Interviewer: A lysine on one of the target's strands stands out at this site, lying beside a hydrophobic patch between sheet and helix. The target is a DUF1330 domain-containing protein from Pseudomonadota, and the binder is a nanobody.

The target sequence is: MTAYIIVGLTPKDAEKLQQYGARVASTLAKYSGEVLVKGSVEQLHGKFEHKAQVILEFPSREDAYNWYHSEEYQALISTRDLGMDSQFQLIG

The starting binder is: EVQLVESGGGVVQPGGSLRLSCAASGFIYIFDMMYWYRQAAGIERELIASILLDGDAYYVDSVKGRFTISRDNSENTMYLQMNSLRAEDTGLYYCAAGNIKNSGSFFDFRLYWGQGTLVTVSS

Structure prediction before any mutation:
């Protein structure tokens, strides 16, 4: 069943974030992950601690889980964390 | 096209103050994120402060308490008030700005850069 990774983020170092972003796409392909939607958050109701969201779509929960824990994605986390504060949630 | 123009750089004594400005032109909407970077001679350019559309600001430890970033969204202009300047603050100061695109790759944040304005702190 289709699964999603929901990313909330607040940018910090734009150059680091750009470096991270340039590398992420190649890590998704092996797991058939795709960007479903991304953008700045407009609050319609409630509180959300971050300023932007990205929603990733995967064919299965296992594909989403394995992508996040993959060696190739994990190698990007140090750059990611210099570039943004973030939260990652798996749904599905 | 989008142009970012820094101004306000100059020569100042230690302990002095300067106010940098970054004006955007050729742009029909407001940037989500704006930044100040600094580059000293022989060193990779480093982030020093950032500000989001809603005014939330981030500072690196070396400038916290001495520098204040602000923005005027009606003028599409960003400022950096630099107080208690030190010799190690000498460098070329760049503004940068960007928006989060609704399409494209994961974190394809288009950045626009200014040309830099020189700040020299010396006695």

How do they meet?

Designer: That lysine, target Lys38, hydrogen bonds to the backbone of the binder's CDR3 loop. CDR2 meets target Lys51, while CDR1 and the framework cover target Pro11 through Glu15. Numbering runs sequentially along each chain, with no antibody scheme. All structures and outcomes here are computed predictions, and none is confirmed by experiment.

Interviewer: Each replacement is in the binder and is made on the best design so far. What about serine 50 to glycine, serine 103 to threonine and glycine 104 to isoleucine?

Designer: Ser103's backbone bonds to target Lys38, while the other two only graze the target. The ranking holds level, so the start stays. Thr103 also bonds to Lys38, and Gly50 and Ile104 find no lasting partner, which may explain the tie.

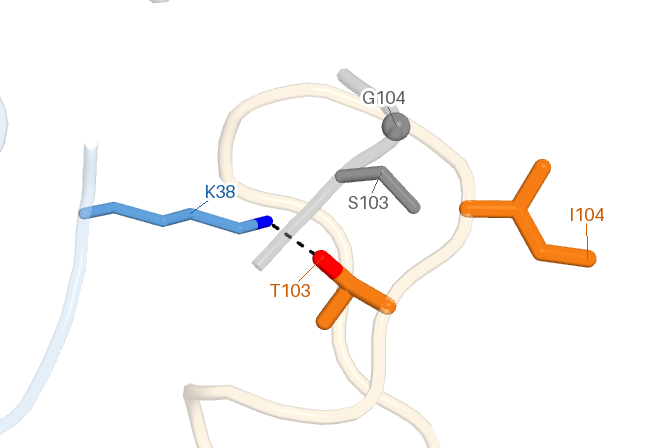
Serine 103 to threonine and glycine 104 to isoleucine near target Lys38, with the old binder overlaid on the new pose, old side chains gray, new ones orange and target residues blue. Each close-up shows one of several predicted models, with close polar atoms joined by dashes; the description keeps to bonds found in a majority of the models.

Interviewer: And methionine 33 to valine?

Designer: Met33 rests against target Pro11. The prediction is about the same, and the replacement is set aside. Valine reaches Pro11 too, so a shorter side chain seems sufficient.

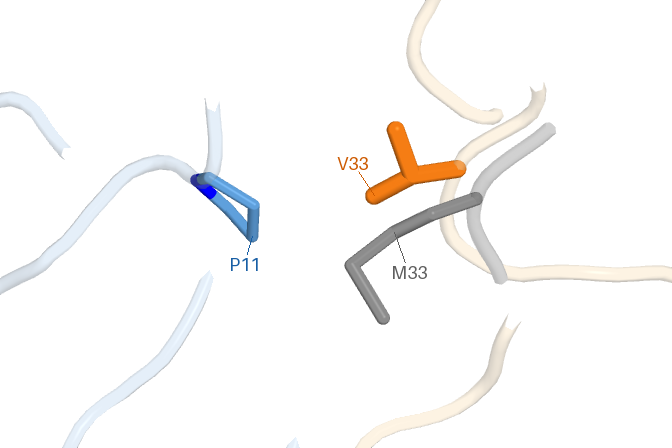
Methionine 33 to valine beside target Pro11.

Interviewer: Tyrosine 29 to serine, methionine 33 to phenylalanine and asparagine 102 to tyrosine?

Designer: Besides Met33's contact, Asn102 brushes target Lys38, and Tyr29 has no regular partner. This design ties and is not kept. Phe33 covers target Pro11 while the others make no stable contact, leaving a similar interface.

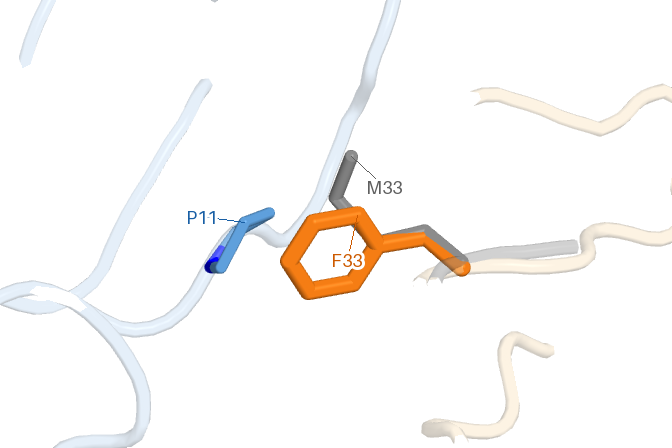
Methionine 33 to phenylalanine beside target Pro11.

Interviewer: In CDR3, what about isoleucine 100 to proline, lysine 101 to isoleucine and phenylalanine 107 to glycine?

Designer: Ile100 touches target Gly39, Lys101 skims Lys38, and Phe107 nestles among target Leu9, Leu17, Tyr20, Val54 and Met84. The rank hardly moves, so the start remains. Pro100 and Ile101 both reach target Pro11, with Ile101 adding Ser40 and Ala52, perhaps offsetting the lost ring.

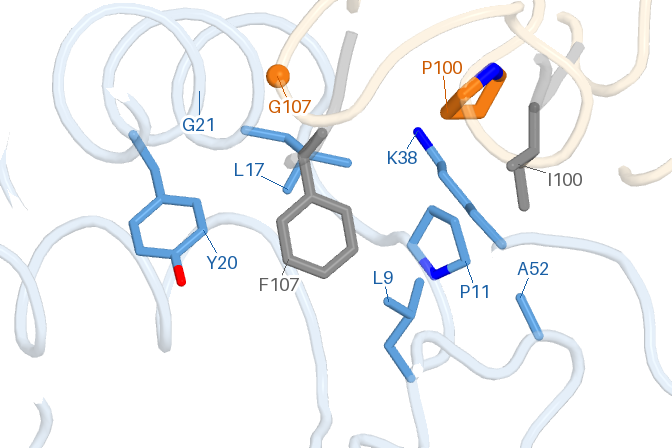
Phenylalanine 107 to glycine and isoleucine 100 to proline, with target Pro11, Leu17, Tyr20 and Lys38.

Interviewer: Phenylalanine 107 to serine with leucine 111 to aspartate?

Designer: Phe107 occupies that hydrophobic patch, and Leu111 lies on target Ala14 and Gln18. The design comes out even and is dropped. Ser107 meets target Ala22, and Asp111 only grazes Ala14. The contacts don't explain why losing so much packing is tolerated.

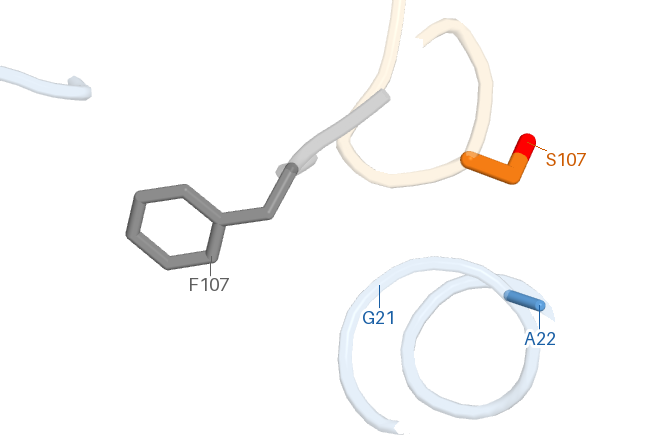
Phenylalanine 107 to serine near target Gly21 and Ala22, with the old binder overlaid on the new pose.

Interviewer: What about phenylalanine 106 to leucine?

Designer: Phe106 contacts target Tyr20, Val24, Val35, Val54 and Leu56, and its backbone bonds to Lys38. Binding is about as likely, by the model, so phenylalanine stays. Leucine still reaches the valines, which may be enough.

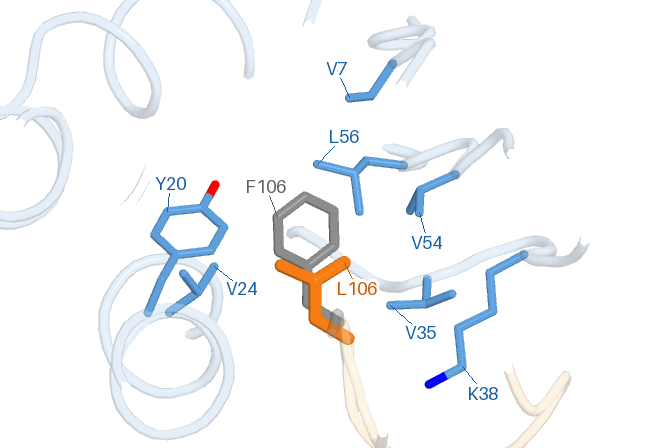
Phenylalanine 106 to leucine among target Tyr20, Val24, Val35, Val54 and Leu56.

Interviewer: In CDR2, leucine 52 to phenylalanine?

Designer: Leu52 leans on target Lys51. This design ranks better and becomes the best so far. Phe52 has the same partner, so the reason is uncertain, but a broad ring may cover the lysine's hydrocarbon stem more fully.

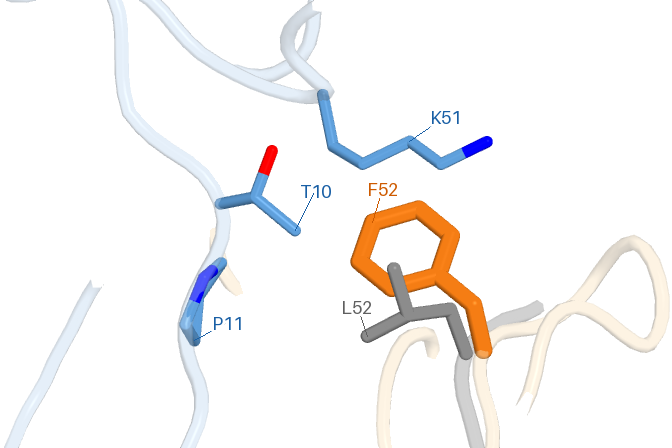
Leucine 52 to phenylalanine with target Thr10, Pro11 and Lys51.

Interviewer: With Phe52 in place, phenylalanine 107 to glycine and leucine 111 to valine?

Designer: Phe107 sits against target Leu9, Leu17, Tyr20, Gly21 and Met84, and Leu111 against Ala14 and Gln18. The prediction shows no real change, and neither is kept. Val111 preserves those helix contacts, while binder Phe106 gains target Leu28, possibly compensating for the missing ring.

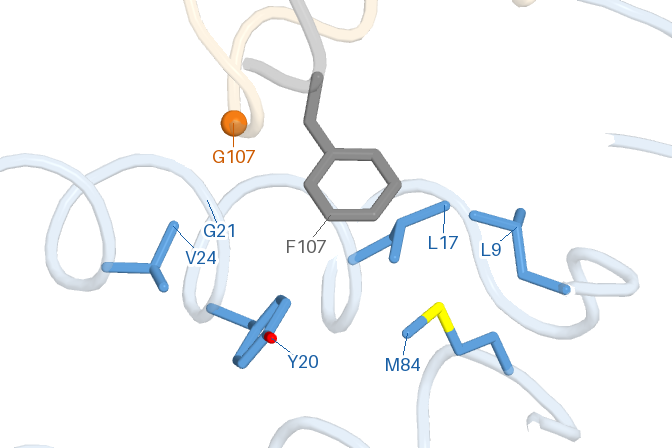
Phenylalanine 107 to glycine with target Leu9, Leu17, Tyr20 and Met84.

Interviewer: Phenylalanine 106 to tryptophan?

Designer: Here Phe106 touches target Tyr20, Val24, Val54 and Leu56. The two designs rank alike, so phenylalanine remains. Tryptophan shifts to target Leu28 and Val35, suggesting that the patch accepts several hydrophobic shapes.

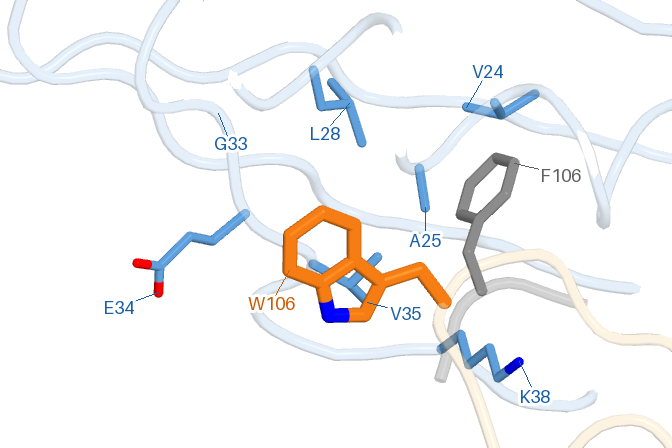
Phenylalanine 106 to tryptophan near target Val24, Leu28, Val35 and Lys38.

Interviewer: How about tyrosine 58 to arginine with leucine 111 to valine?

Designer: Tyr58, in CDR2, lies against target Lys12, and Leu111 against Ala14 and Gln18. The pair comes out ahead in the prediction and is carried forward. Arg58 only brushes target Thr10 and Lys51, Val111 keeps Ala14, and binder Phe52 and Ile100 gain target Thr10 and Lys38 respectively. The benefit may be indirect, and neither replacement can claim it alone.

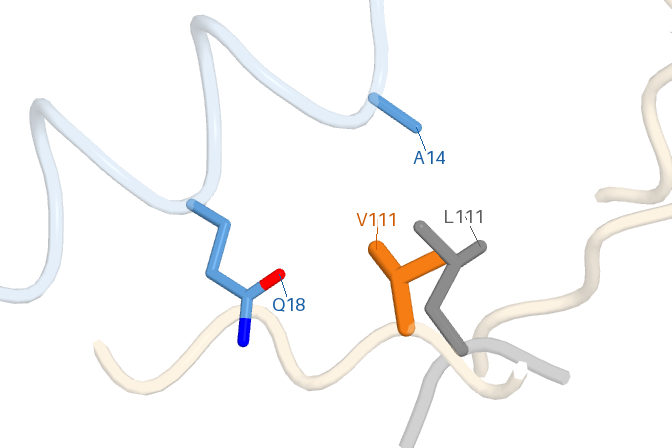
Leucine 111 to valine beside target Ala14 and Gln18.

Interviewer: Aspartate 32 to lysine and valine 111 to glutamine?

Designer: Asp32, in CDR1, hydrogen bonds to target Ser40, and Val111 touches Ala14. This design ranks far worse and is discarded. Gln111 retains its contact, but Lys32 loses the bond. That loss, or the reversed charge, is a plausible cause, though the replacements aren't separated.

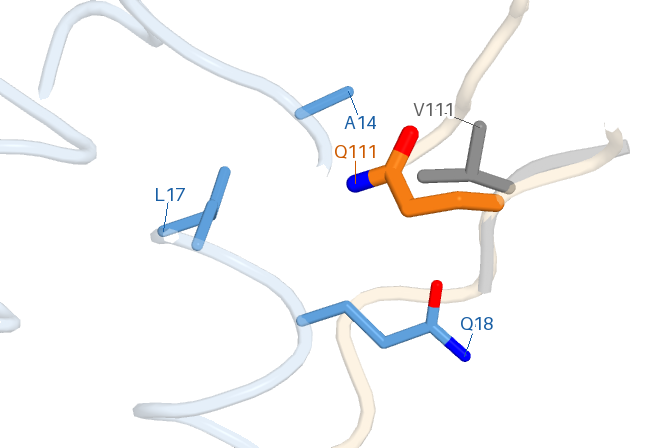
Valine 111 to glutamine with target Ala14, Leu17 and Gln18.

Interviewer: And aspartate 54 to glutamine?

Designer: Asp54 forms a salt bridge from CDR2 to target Lys51. The design is less likely to bind, by the model, so aspartate stays. Neutral Gln54 finds no lasting partner, which suggests the charge pairing matters.

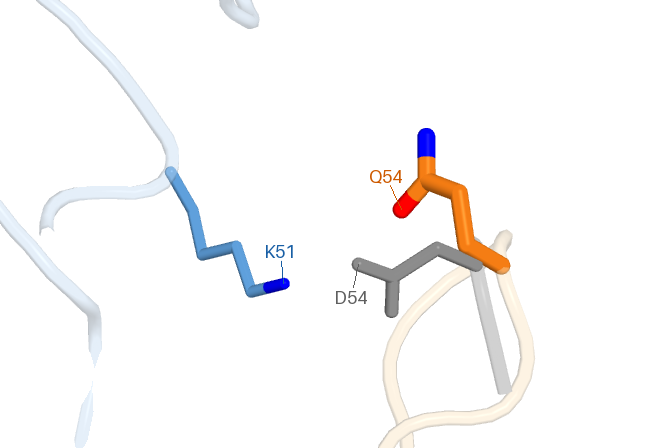
Aspartate 54 to glutamine near target Lys51.

Interviewer: Methionine 33 to valine, lysine 101 to aspartate and phenylalanine 107 to glycine?

Designer: Met33 touches target Pro11, Lys101 grazes Lys38, and Phe107 now covers target Gly21, Val24, Leu28, Val54 and Leu56. The design ranks better, and all three are kept. Val33 holds Pro11, while Asp101 and Gly107 make only glancing contact. Binder Ile100 and Ser103 gain backbone hydrogen bonds to target Ser40 and Lys38 respectively. A more flexible loop with less positive charge may settle better along that strand, but the credit belongs to the combination.

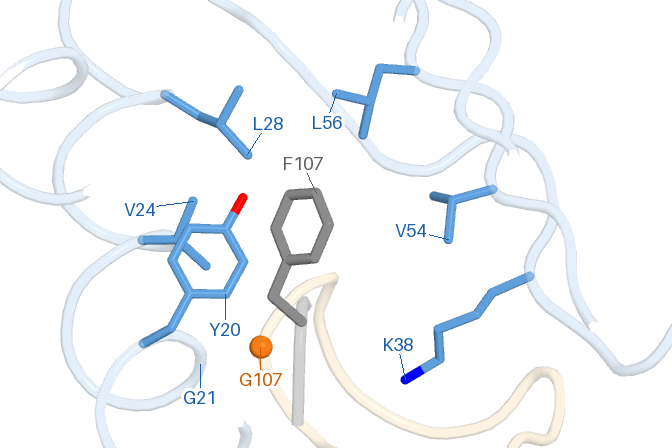
Phenylalanine 107 to glycine with target Gly21, Val24, Leu28, Val54 and Leu56.

Interviewer: From there, tyrosine 35 to asparagine and glycine 107 to alanine?

Designer: Tyr35, in CDR1, rests on target Ala14, and Gly107 skims the helix around target Gly21. The design falls far behind in the prediction and is dropped. Asn35 bonds to the backbone of target Lys12 and Ala14, and Ala107 still only skims. Binder Asp56 loses its bridge to target Lys51, and binder Ile100 its bond to Ser40, so the new bonds may come with a poorer overall fit.

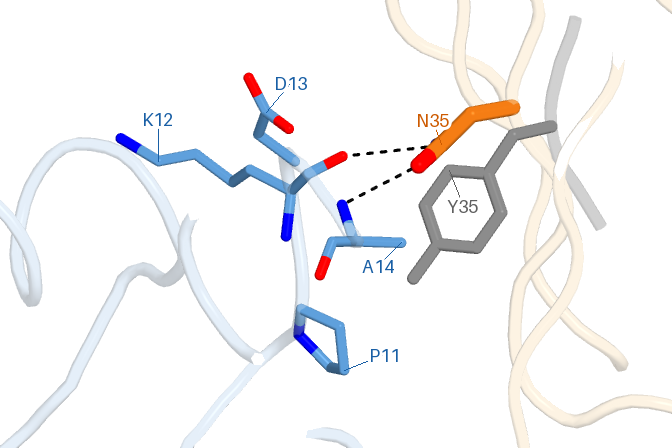
Tyrosine 35 to asparagine beside target Pro11, Lys12, Asp13 and Ala14.

Interviewer: What about phenylalanine 52 to threonine?

Designer: Phe52 now spans target Thr10, Pro11 and Lys51. Threonine ranks worse, so the ring stays. Thr52 reaches only Lys51, consistent with this spot favoring a large side chain that bridges the neighboring strands.

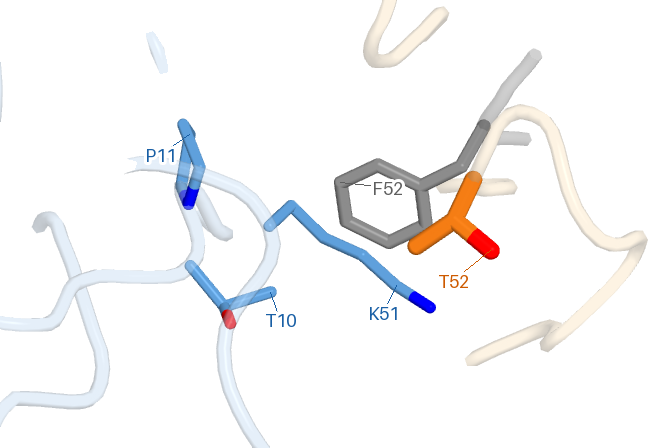
Phenylalanine 52 to threonine with target Thr10, Pro11 and Lys51.

Interviewer: Phenylalanine 52 to glutamate with asparagine 102 to tryptophan?

Designer: Phe52 has those same partners, while Asn102 touches target Val37 and hydrogen bonds to Lys38's backbone. By the model, this design is far less likely to bind, and it is rejected. Glu52 makes a salt bridge with target Lys51, and Trp102 lies over target Lys38, Gly39 and Ala52. These apparently cannot make up for the ring's packing and the asparagine's bonds. Binder Asp32 also loses its bond to target Ser40.

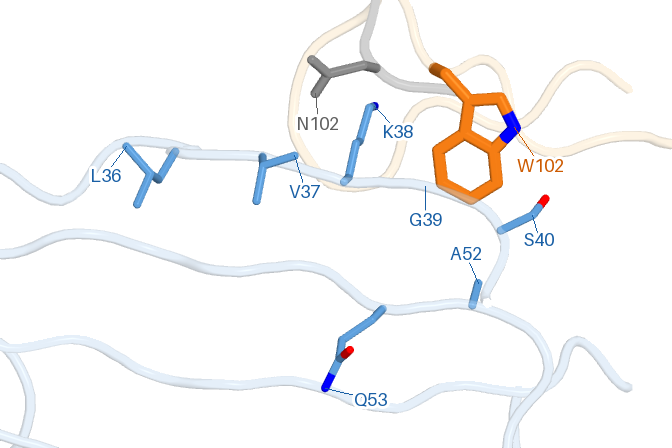
Asparagine 102 to tryptophan near target Val37, Lys38, Gly39 and Ala52.

Interviewer: And tyrosine 35 to glycine?

Designer: Tyr35 sits on target Ala14. Removing its side chain ranks far worse, so tyrosine stays. Gly35 makes no stable contact, and binder Ile100 and Asn102 lose backbone pairing with the target strand. The ring may therefore help position CDR3 as well.

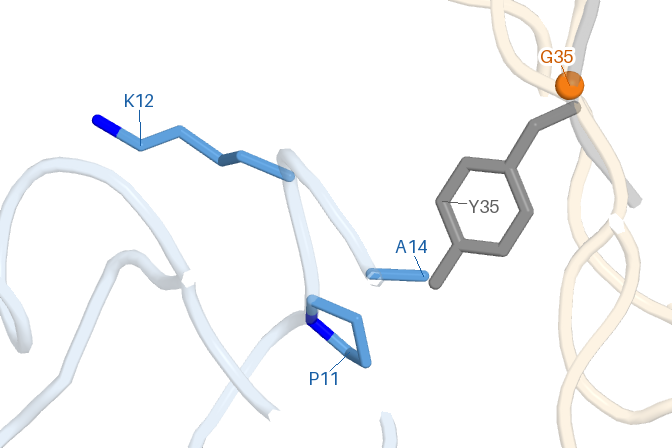
Tyrosine 35 to glycine with target Pro11, Lys12 and Ala14.

Interviewer: Asparagine 102 to tryptophan, glycine 107 to histidine and phenylalanine 109 to tryptophan?

Designer: Asn102 bonds to target Lys38, Gly107 skims the helix, and Phe109 contacts target Leu17, Tyr20 and Gly21. The design comes out behind and is not kept. Trp102 and His107 hardly reach the target, while Trp109 meets target Pro11 and Leu17. Lost hydrogen bonds along the strand may be responsible, though no single replacement can be blamed.

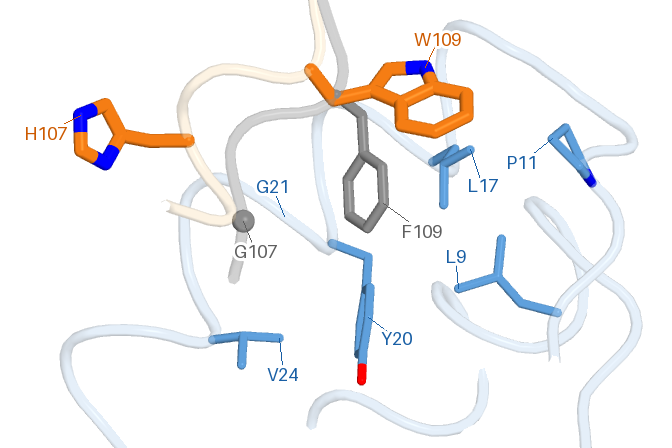
Phenylalanine 109 to tryptophan and glycine 107 to histidine, with target Pro11, Leu17, Tyr20 and Gly21.

Interviewer: Aspartate 54 to tyrosine with serine 105 to glutamate?

Designer: Asp54 pairs with target Lys51, and Ser105's backbone bonds to Lys38. The prediction ranks this design worse, so neither is adopted. Glu105 keeps the backbone bond, but Tyr54 trades the salt bridge for packing against target Ser40, Val41 and Glu42. Binder Tyr37 also loses bonds to target Asp13 and Glu15. As with glutamine, the missing charge at 54 probably contributes.

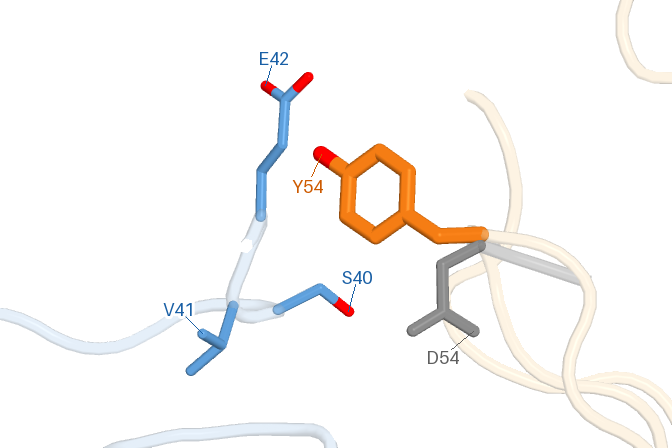
Aspartate 54 to tyrosine near target Ser40, Val41 and Glu42, with the old binder overlaid on the new pose.

Interviewer: Which design is best overall?

Designer: The one carrying Val33, Phe52, Arg58, Asp101, Gly107 and Val111. It ranks far better than the start, with moderate confidence in its predicted interface.

Its sequence is: EVQLVESGGGVVQPGGSLRLSCAASGFIYIFDVMYWYRQAAGIERELIASIFLDGDARYVDSVKGRFTISRDNSENTMYLQMNSLRAEDTGLYYCAAGNIDNSGSFGDFRVYWGQGTLVTVSS

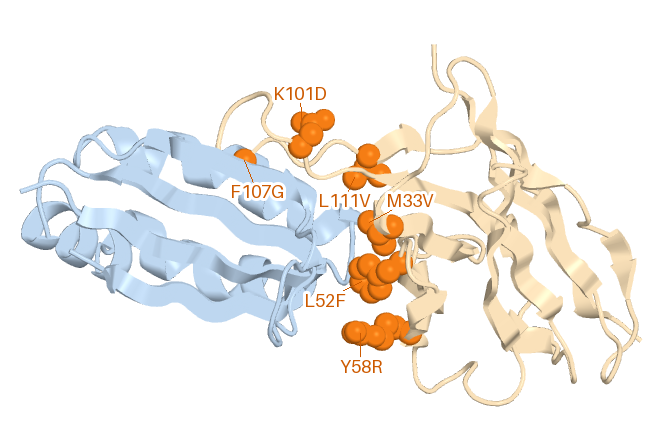
The whole final complex, with the target pale blue, the binder pale orange and side chains that differ from the start as orange spheres.

Interviewer: What does this target want from a binder?

Designer: The predictions most clearly favor three binder side chains, each tested alone: tyrosine at 35 against target Ala14, phenylalanine at 52 across target Thr10, Pro11 and Lys51, and aspartate at 54 paired with that lysine. Combined replacements suggest keeping binder Asp32 for target Ser40, and a CDR3 whose Ile100 and Asn102 pair with the target backbone from Lys38 to Ser40.

Binder Phe106 and Phe109 cover the hydrophobic patch. Positions 106 and 33 tolerate several hydrophobic side chains, and 107 needs no ring. In the binder's framework, Tyr37, Arg45, Leu47 and Trp113 hold target Asp13 through Glu15, though no design varies them.

The predictions argue against shrinking 35 or 52 and against removing the negative charge at 54. Less certainly, they disfavor lysine at 32, and tryptophan at 102 once the asparagine is bonded to the strand.